Variants of a nanobody designed against ParE

The target is the plasmid stabilization system protein ParE from Methylobacteriaceae.

Target sequence: MRLRLTRPAASQLDKVLAYLDRRNPQGARKVQQRLGAAMDLLLHHPFAGSRTARPGIRRLMARPYPYAITYQVAANEIVILGIRHTARRPQP

Starting nanobody, numbered sequentially rather than by an antibody scheme: EVQLVESGGGLVQPGRSLTLSCAASGFTFRIYSMGWYRQAPGKQRELVAAINNEGAKYADSVKGRFTISRDNAKNSIYLQMNSLRPEDTALYYCAASLFEGFVVYWGQGTQVTVSS

Modelled complex:
């Protein structure tokens, strides 16, 4: 099982990490490590993410950080389609 | 556009030295772990050296002979290869990774040939 990012997903990841790095470099590294662990989880558990409204497309939350990974499971590979900030954390 | 451009390969005699360079553009260089991989004919691609903000690591076969370095201001990495041996002959690739063992961007490669 292999994992790859689409061009849009790679661009989104770079933008997320660059934004965080400008504000808090140590925090950016923690988010980077968490996103890496999430992608490694998908290699071992391809269906760990929740189904979405789009057939074949799943979503994994990178808790505790407000980022979601959208992906699909294809023959012998996981394709990361996007990495996006969740629009707004719920406020109590 | 992401680009990783290797240079500095060539034909050298055993025991000599060579310096590889990789210039990167199109991504936020400083947040990536950068590395050199090599692939000899008939073999799988293998990690040679990697460097991040915490330090460098090396394959056992090159420790003490090869040194990776990084210049964030120039968006570049380098591989100093000393005491070259015929078994170092390979196509050498620059690579950018966000996670250990997971390369996001590859260069085209530069050939290093060590032969008498």
């Amino acid at each position: 099982m292999r994992l790859r990012l689409t061009r849009p997903a790679a661009s989104q990841l770079d933008k997320v990490l660059a934004y965080l790095d400008r504000r808090n470099p140590q925090g950016a590294r923690k988010v980077q490590q968490r996103l890496g662990a999430a992608m490694d989880l998908l290699l071992h558990h391809p269906f760990a993410g929740s189904r979405t409204a789009r057939p074949g497309i799943r979503r994994l939350m990178a808790r505790p950080y407000p980022y979601a990974i959208t992906y699909q499971v294809a023959a012998n590979e996981i394709v990361i389609l996007g990495i996006r900030h969740t629009a707004r954390r719920p406020q109590p | 556009e992401v680009q990783l451009v290797e240079s500095g390969g060539g034909l050298v005699q055993p025991g000599r030295s060579l310096t590889l360079s990789c210039a990167a553009s199109g991504f936020t260089f400083r947040i990536y772990s950068m590395g050199w991989y090599r692939q000899a004919p008939g073999k799988q691609r293998e990690l040679v050296a990697a460097i991040n903000n915490e330090g460098a690591k090396y394959a056992d076969s090159v420790k003490g002979r090869f040194t990776i370095s990084r210049d964030n201001a120039k968006n570049s990495i380098y591989l100093q290869m000393n005491s070259l041996r015929p078994e170092d002959t390979a196509l050498y690739y620059c690579a950018a990774s966000l996670f250990e063992g997971f390369v996001v961007y590859w260069g085209q490669g530069t050939q290093v040939t060590v032969s008498s």

All structures and binding outcomes here are predicted by computation, and none has been measured.

Step 1 makes two changes in the binder's CDR1, Phe27Tyr and Tyr32Arg. In the starting design, which is the first reference, Phe27 only grazes target Asp14, while Tyr32 hydrogen bonds to it. For binding to the target, the pair is predicted to be harmful. The variant cannot be placed reliably on ParE. Arginine could in principle pair with an aspartate, so charge alone may not replace the tyrosine's geometry, though either change could be responsible.

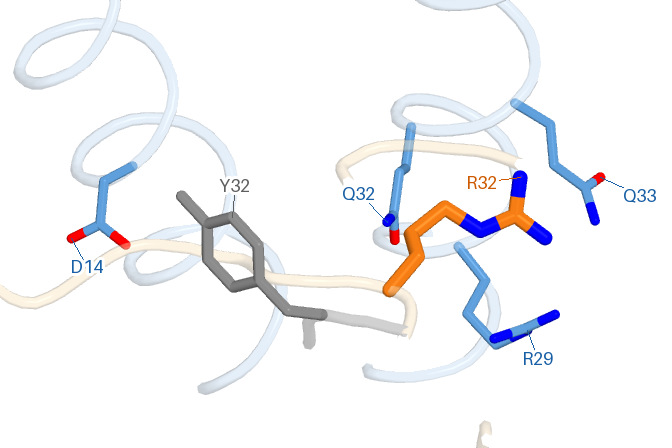
Tyr32Arg laid onto the reference pose, with the old side chain in gray, the new one in orange, and target Asp14, Arg29, Gln32 and Gln33 in blue. The close-ups each come from a single predicted structure, whose polar contacts are dashed; the text follows the consensus of the predictions, so the two can differ.

Step 2 tries Arg30Leu and Tyr32Asn. Binder Arg30 forms a salt bridge with target Asp21, and Tyr32 has its hydrogen bond to target Asp14. Applied to the reference, these changes strongly disfavor predicted binding. No dependable complex emerges. Leucine cannot make the salt bridge and asparagine has much less reach than tyrosine, so the loop probably loses its hold on both aspartates.

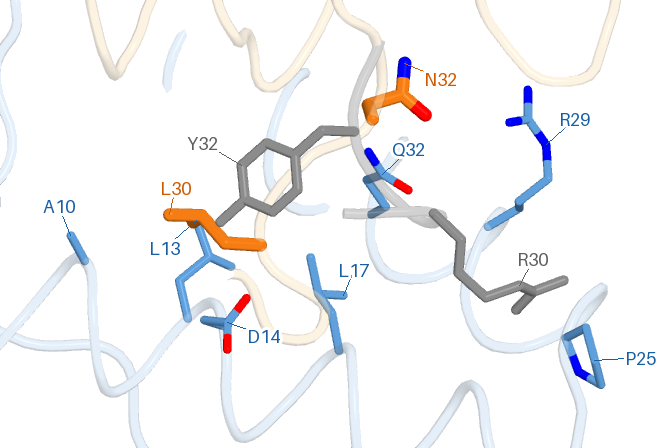
Arg30Leu and Tyr32Asn overlaid on the reference pose, with target Asp14, Leu17, Pro25 and Arg29.

Step 3 combines Ile31Lys with Glu54Tyr. Binder Ile31 rests against target Leu17 and Asp21 and makes a backbone hydrogen bond to target Gln32, while Glu54, in CDR2, has no lasting contact. With these changes, affinity is expected to decrease. The binding mode becomes uncertain. A long, charged lysine may sit poorly near target Leu17 and Arg29, although an effect of Glu54Tyr cannot be excluded.

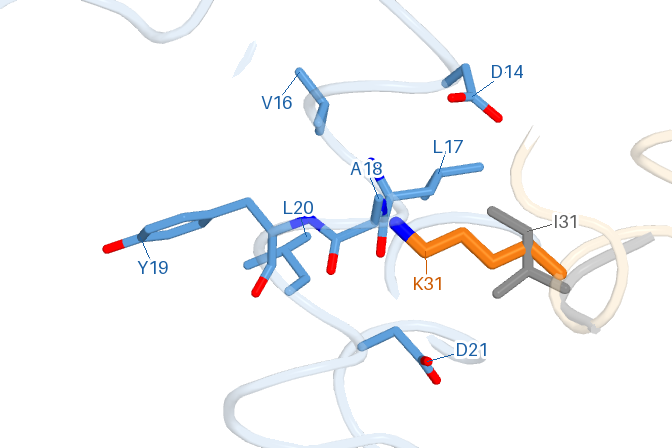
Ile31Lys overlaid on the reference pose, beside target Leu17, Ala18 and Asp21.

Step 4 introduces Thr28Asn and Phe99Leu. Binder Thr28 hydrogen bonds to target Asp14 through both backbone and side chain and touches target Ala18. Phe99, in CDR3, lies against target Gly36. For binding to the target, the pair is computed to be essentially inconsequential, and the reference stays. Asn28 keeps both hydrogen bonds, and Leu99 contacts target Leu13, Gln32, Leu35, Gly36 and Met39. Each replacement seems to preserve the chemistry of its site, one polar and one hydrophobic.

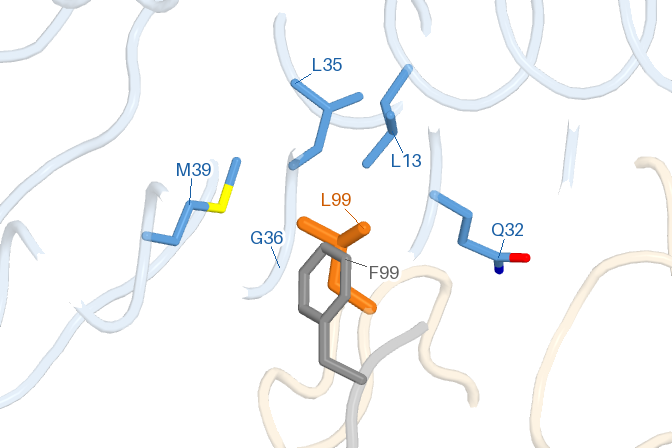
Phe99Leu among target Leu13, Gln32, Leu35, Gly36 and Met39.

Step 5 makes Leu98Tyr and Tyr105His in CDR3. Binder Leu98 touches target Leu13 and Gln32, with a backbone hydrogen bond to the latter, and Tyr105 leans on target Ala10. Applied to the reference, the pair is modelled as disfavoring binding. There is no trustworthy pose to inspect. One possible cost is burying a tyrosine hydroxyl among the target's leucines, and another is poorer packing on its Ala10.

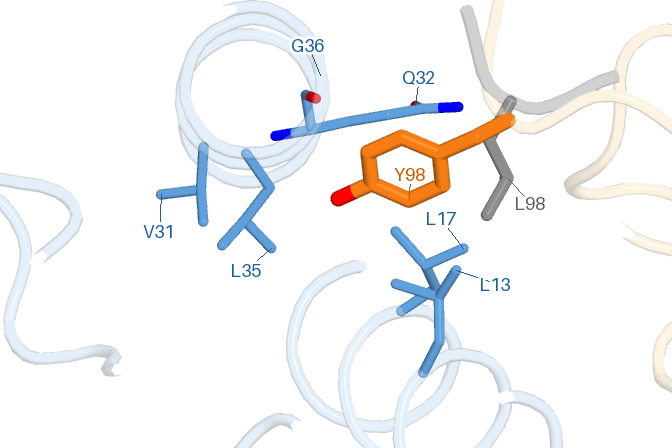
Leu98Tyr with target Leu13, Leu17, Gln32 and Leu35.

Step 6 tries Thr28His and Leu98Phe. Binder Thr28 engages target Asp14 and Ala18, and Leu98 meets target Leu13 and Gln32. With these changes, affinity is expected to increase, and the variant becomes the reference. His28 retains both hydrogen bonds to target Asp14 and also presses against it. Phe98 keeps the backbone hydrogen bond and spreads over target Leu5, Leu13, Asp14 and Leu17. Added packing may explain the gain, but neither change can be credited alone.

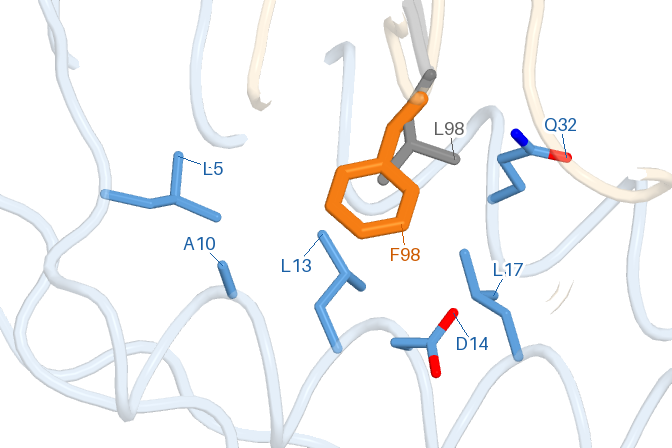
Leu98Phe with target Leu5, Leu13, Asp14, Leu17 and Gln32.

Step 7 pairs the reversal Phe98Leu with Val104Leu. Binder Phe98 has the contacts just described, and Val104 only brushes target Ala10. For binding to the target, the pair is predicted to be highly beneficial, and both changes enter the reference alongside His28. Leu98 contacts target Leu13 and Leu17 and keeps its backbone hydrogen bond, while Leu104 still only skims target Ala10. Elsewhere, binder Phe99 gains contact with target Gln32, Phe102 trades target Leu43 for Leu5, and Ile31 loses its backbone hydrogen bond. CDR3 may settle more comfortably, but these contacts do not explain so large a gain.

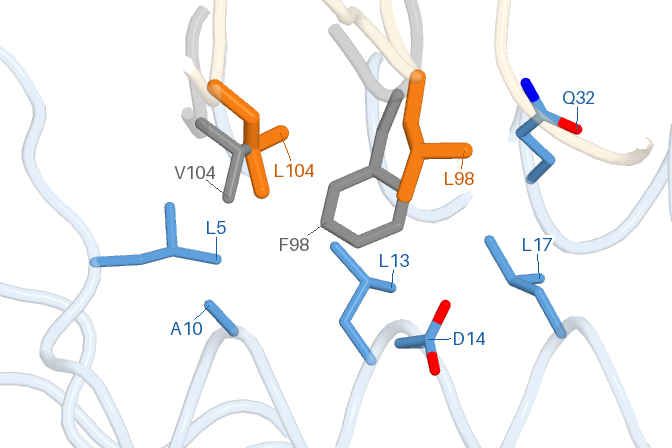
Phe98Leu and Val104Leu with target Leu5, Ala10, Leu13 and Leu17.

Step 8 introduces His28Tyr and Phe99Thr. Binder His28 hydrogen bonds to target Asp14, and Phe99 now covers target Leu13, Gln32, Leu35, Gly36 and Met39. Applied to the reference, the changes heavily disfavor computed binding. Tyr28 keeps the backbone bond to target Asp14, but its side chain bonds to target Asp21 instead. Thr99 touches only target Gln33, while binder Leu98 and Phe102 lose target Leu17 and Leu5, respectively. The likeliest cost is that small, polar threonine cannot fill the space the ring occupied.

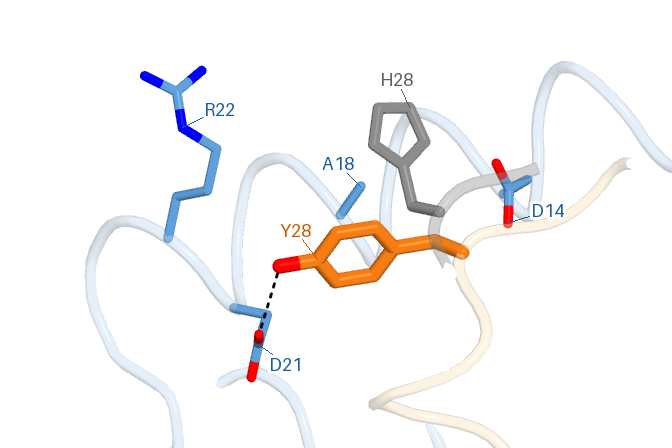
His28Tyr with target Asp14, Ala18, Asp21 and Arg22.

Step 9 makes the single change Leu98Lys. Binder Leu98 sits against target Leu13 and Leu17, with its backbone bonded to target Gln32. With lysine there, affinity is expected to fall sharply. The prediction settles on no convincing arrangement. Since lysine offers the same backbone, the probable cause is a charge placed against a hydrophobic surface.

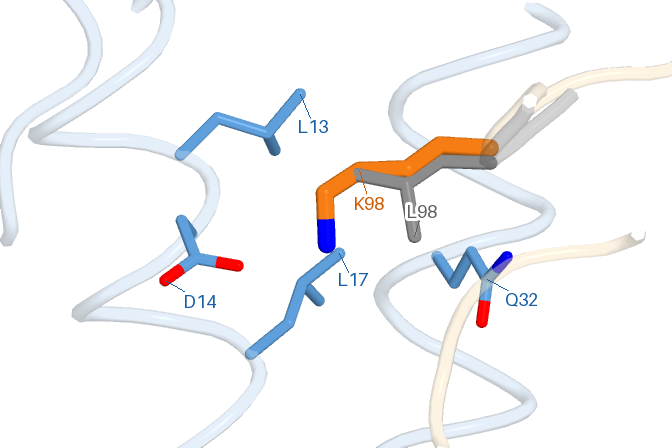
Leu98Lys with target Leu13, Asp14, Leu17 and Gln32.

Step 10 combines Phe102Asn and Leu104Arg. Binder Phe102 lies on Leu3 and Leu5 of a target strand, and Leu104 lightly touches target Ala10. For binding to the target, the pair is predicted to be very harmful. The nanobody has no well-defined position on ParE. Polar and charged side chains are presumably poor partners for the strand's leucines, though the two effects are not separated.

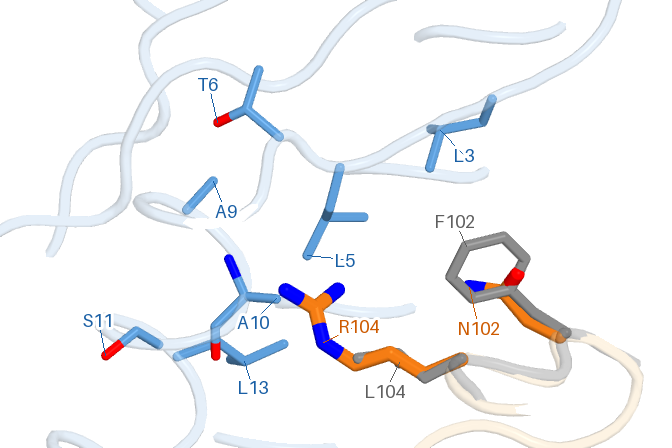
Phe102Asn and Leu104Arg overlaid on the reference pose, with target Leu3, Leu5 and Ala10.

Step 11 tests Tyr32Ile alone. Binder Tyr32 both hydrogen bonds to target Asp14 and rests against it. Applied to the reference, the change strongly disfavors modelled binding. No reliable complex results. Isoleucine has neither the hydroxyl nor the flat ring that positions it, which suggests that this site needs a hydrogen bond donor held at a particular distance.

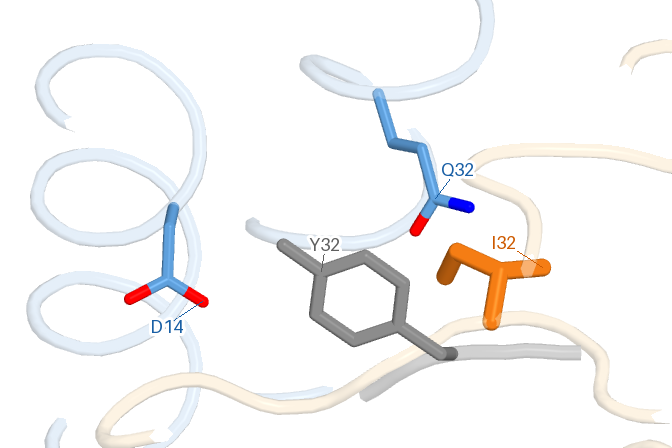
Tyr32Ile overlaid on the reference pose, with target Asp14 and Gln32.

Step 12 tests Ile31Asn alone. Binder Ile31 lies against target Leu17 and Asp21. With asparagine there, affinity is expected to increase, and the change joins the reference. Asn31 stays in contact with target Asp21 and adds hydrogen bonds to target Arg29 and the backbone of target Leu17. A short, neutral amide can both donate and accept, so it probably satisfies polar groups that isoleucine cannot, without bringing lysine's positive charge near the arginine.

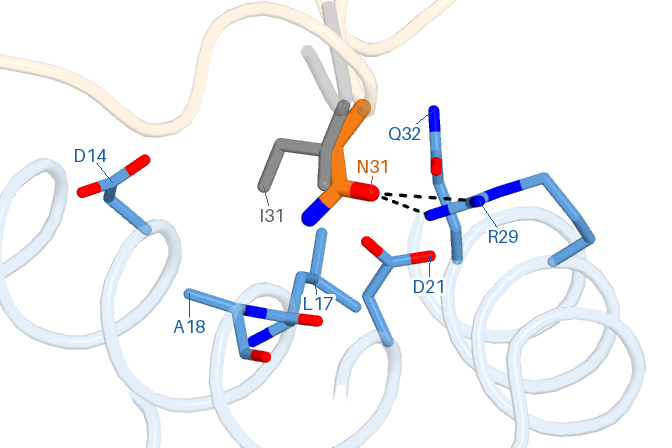
Ile31Asn with target Leu17, Asp21, Arg29 and Gln32.

Step 13 tries Leu98Arg and Phe99Gly. Binder Leu98 contacts target Leu13 and Leu17, and Phe99 spans target Leu13 and the helix face from Gln32 to Met39. For binding to the target, the pair is computed to be severely harmful. The variant finds no clear docking position. Adding a charge while deleting the neighboring ring likely dismantles the hydrophobic center of the interface, and glycine may also loosen the loop.

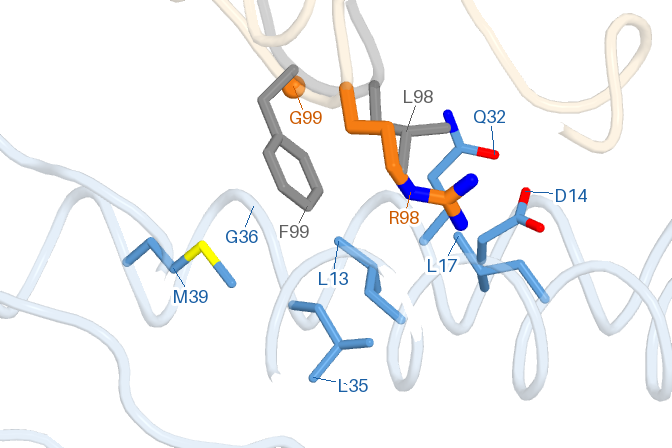
Leu98Arg and Phe99Gly overlaid on the reference pose, with target Leu13, Leu17, Leu35 and Met39.

Step 14 introduces Phe99Ile and Leu104Tyr. Binder Phe99 covers the same patch, and Leu104 in this reference touches target Leu5. Applied together, the changes greatly disfavor predicted binding. The pose is too uncertain to give contacts. Hydrophobic character alone seems insufficient: isoleucine branches next to the backbone and may fit less well than phenylalanine or leucine, or tyrosine may be too bulky at 104.

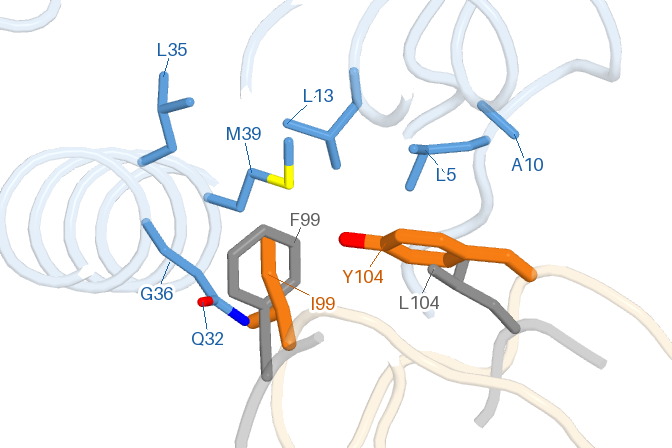
Phe99Ile and Leu104Tyr with target Leu5, Ala10, Leu13, Leu35 and Met39.

Step 15 makes Tyr32Ser and Tyr105Phe. Binder Tyr32 holds target Asp14, while Tyr105 now has only marginal contact with target Ala10. With these changes, affinity is expected to drop steeply. No credible placement is found. Serine keeps a hydroxyl but is probably too short to reach the aspartate, in line with the other replacements at 32, although Tyr105Phe may contribute.

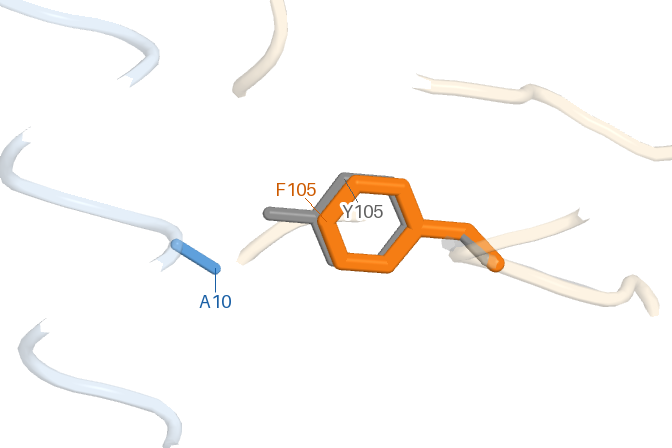
Tyr105Phe overlaid on the reference pose, beside target Ala10.

Step 16 combines His28Gly and Phe99His. Binder His28 now bonds to target Asp14 through its backbone and to target Asp21 through its side chain, and touches target Ala18. Phe99 occupies its hydrophobic patch. For binding to the target, the pair is predicted to be very harmful. Gly28 keeps only the backbone bond, and His99 touches just target Gln33 and Gly36. The binder shifts, with Phe102 reaching target Met39 and Asp40, Asn31 losing target Leu17 and Asp21, and Tyr32 no longer lying against target Asp14. Weakening an anchor in each loop plausibly lets the nanobody slide.

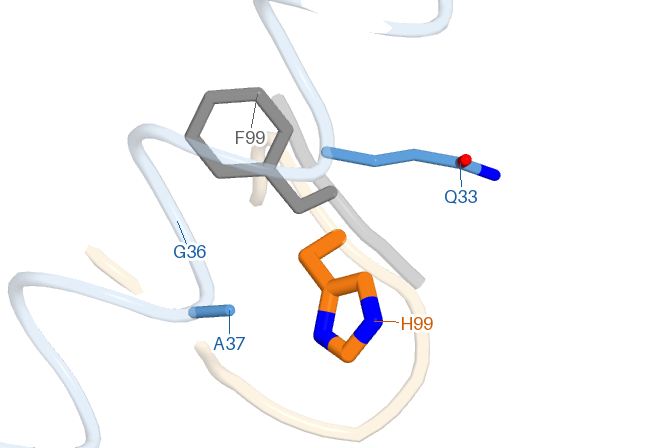
Phe99His, with the earlier binder laid onto the new pose, near target Gln33, Gly36 and Ala37.

The best design overall is the reference from step 12, which is predicted to bind far better than the start. It carries Thr28His, Ile31Asn and Val104Leu, with position 98 back at leucine.

Final sequence: EVQLVESGGGLVQPGRSLTLSCAASGFHFRNYSMGWYRQAPGKQRELVAAINNEGAKYADSVKGRFTISRDNAKNSIYLQMNSLRPEDTALYYCAASLFEGFVLYWGQGTQVTVSS

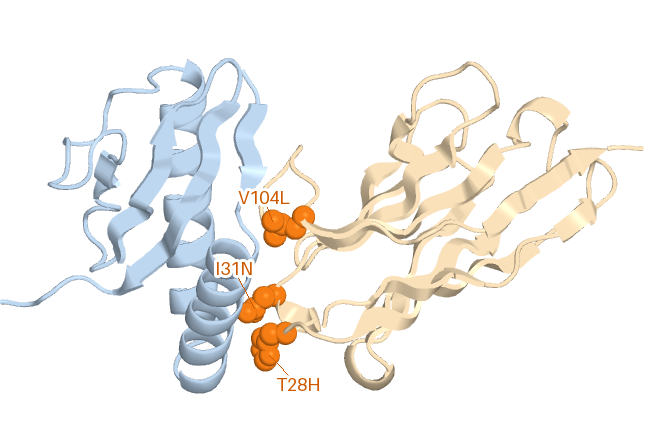
The whole final complex, with the target in pale blue, the binder in pale orange, and binder His28, Asn31 and Leu104 as orange spheres.

The predictions favor a binder that meets ParE with a polar CDR1 and a hydrophobic CDR3. In CDR1, Tyr32 hydrogen bonds to target Asp14, and every variant lacking it fares worse. Position 31 favors asparagine, whose neutral amide links target Arg29 and the backbone of target Leu17. Position 28 accepts hydrogen-bonding side chains such as histidine, threonine or asparagine near target Asp14 and Asp21. Binder Arg30 supplies a salt bridge to target Asp21 despite lying near the like charge of target Arg29, though it is never changed alone.

In CDR3, the predictions favor leucine at 98 against target Leu13 and Leu17, with phenylalanine also accommodated. They favor phenylalanine, or possibly leucine, at 99 over target Leu13, Leu35, Gly36 and Met39, and binder Phe102 and Leu104 against the target strand bearing Leu3 and Leu5. The clearest things to avoid are a positive charge at 98 and the loss of tyrosine at 32. Paired changes also argue, less directly, against lysine at 31, against small, polar or beta-branched residues at 99, against a polar residue at 102, and against arginine or tyrosine at 104.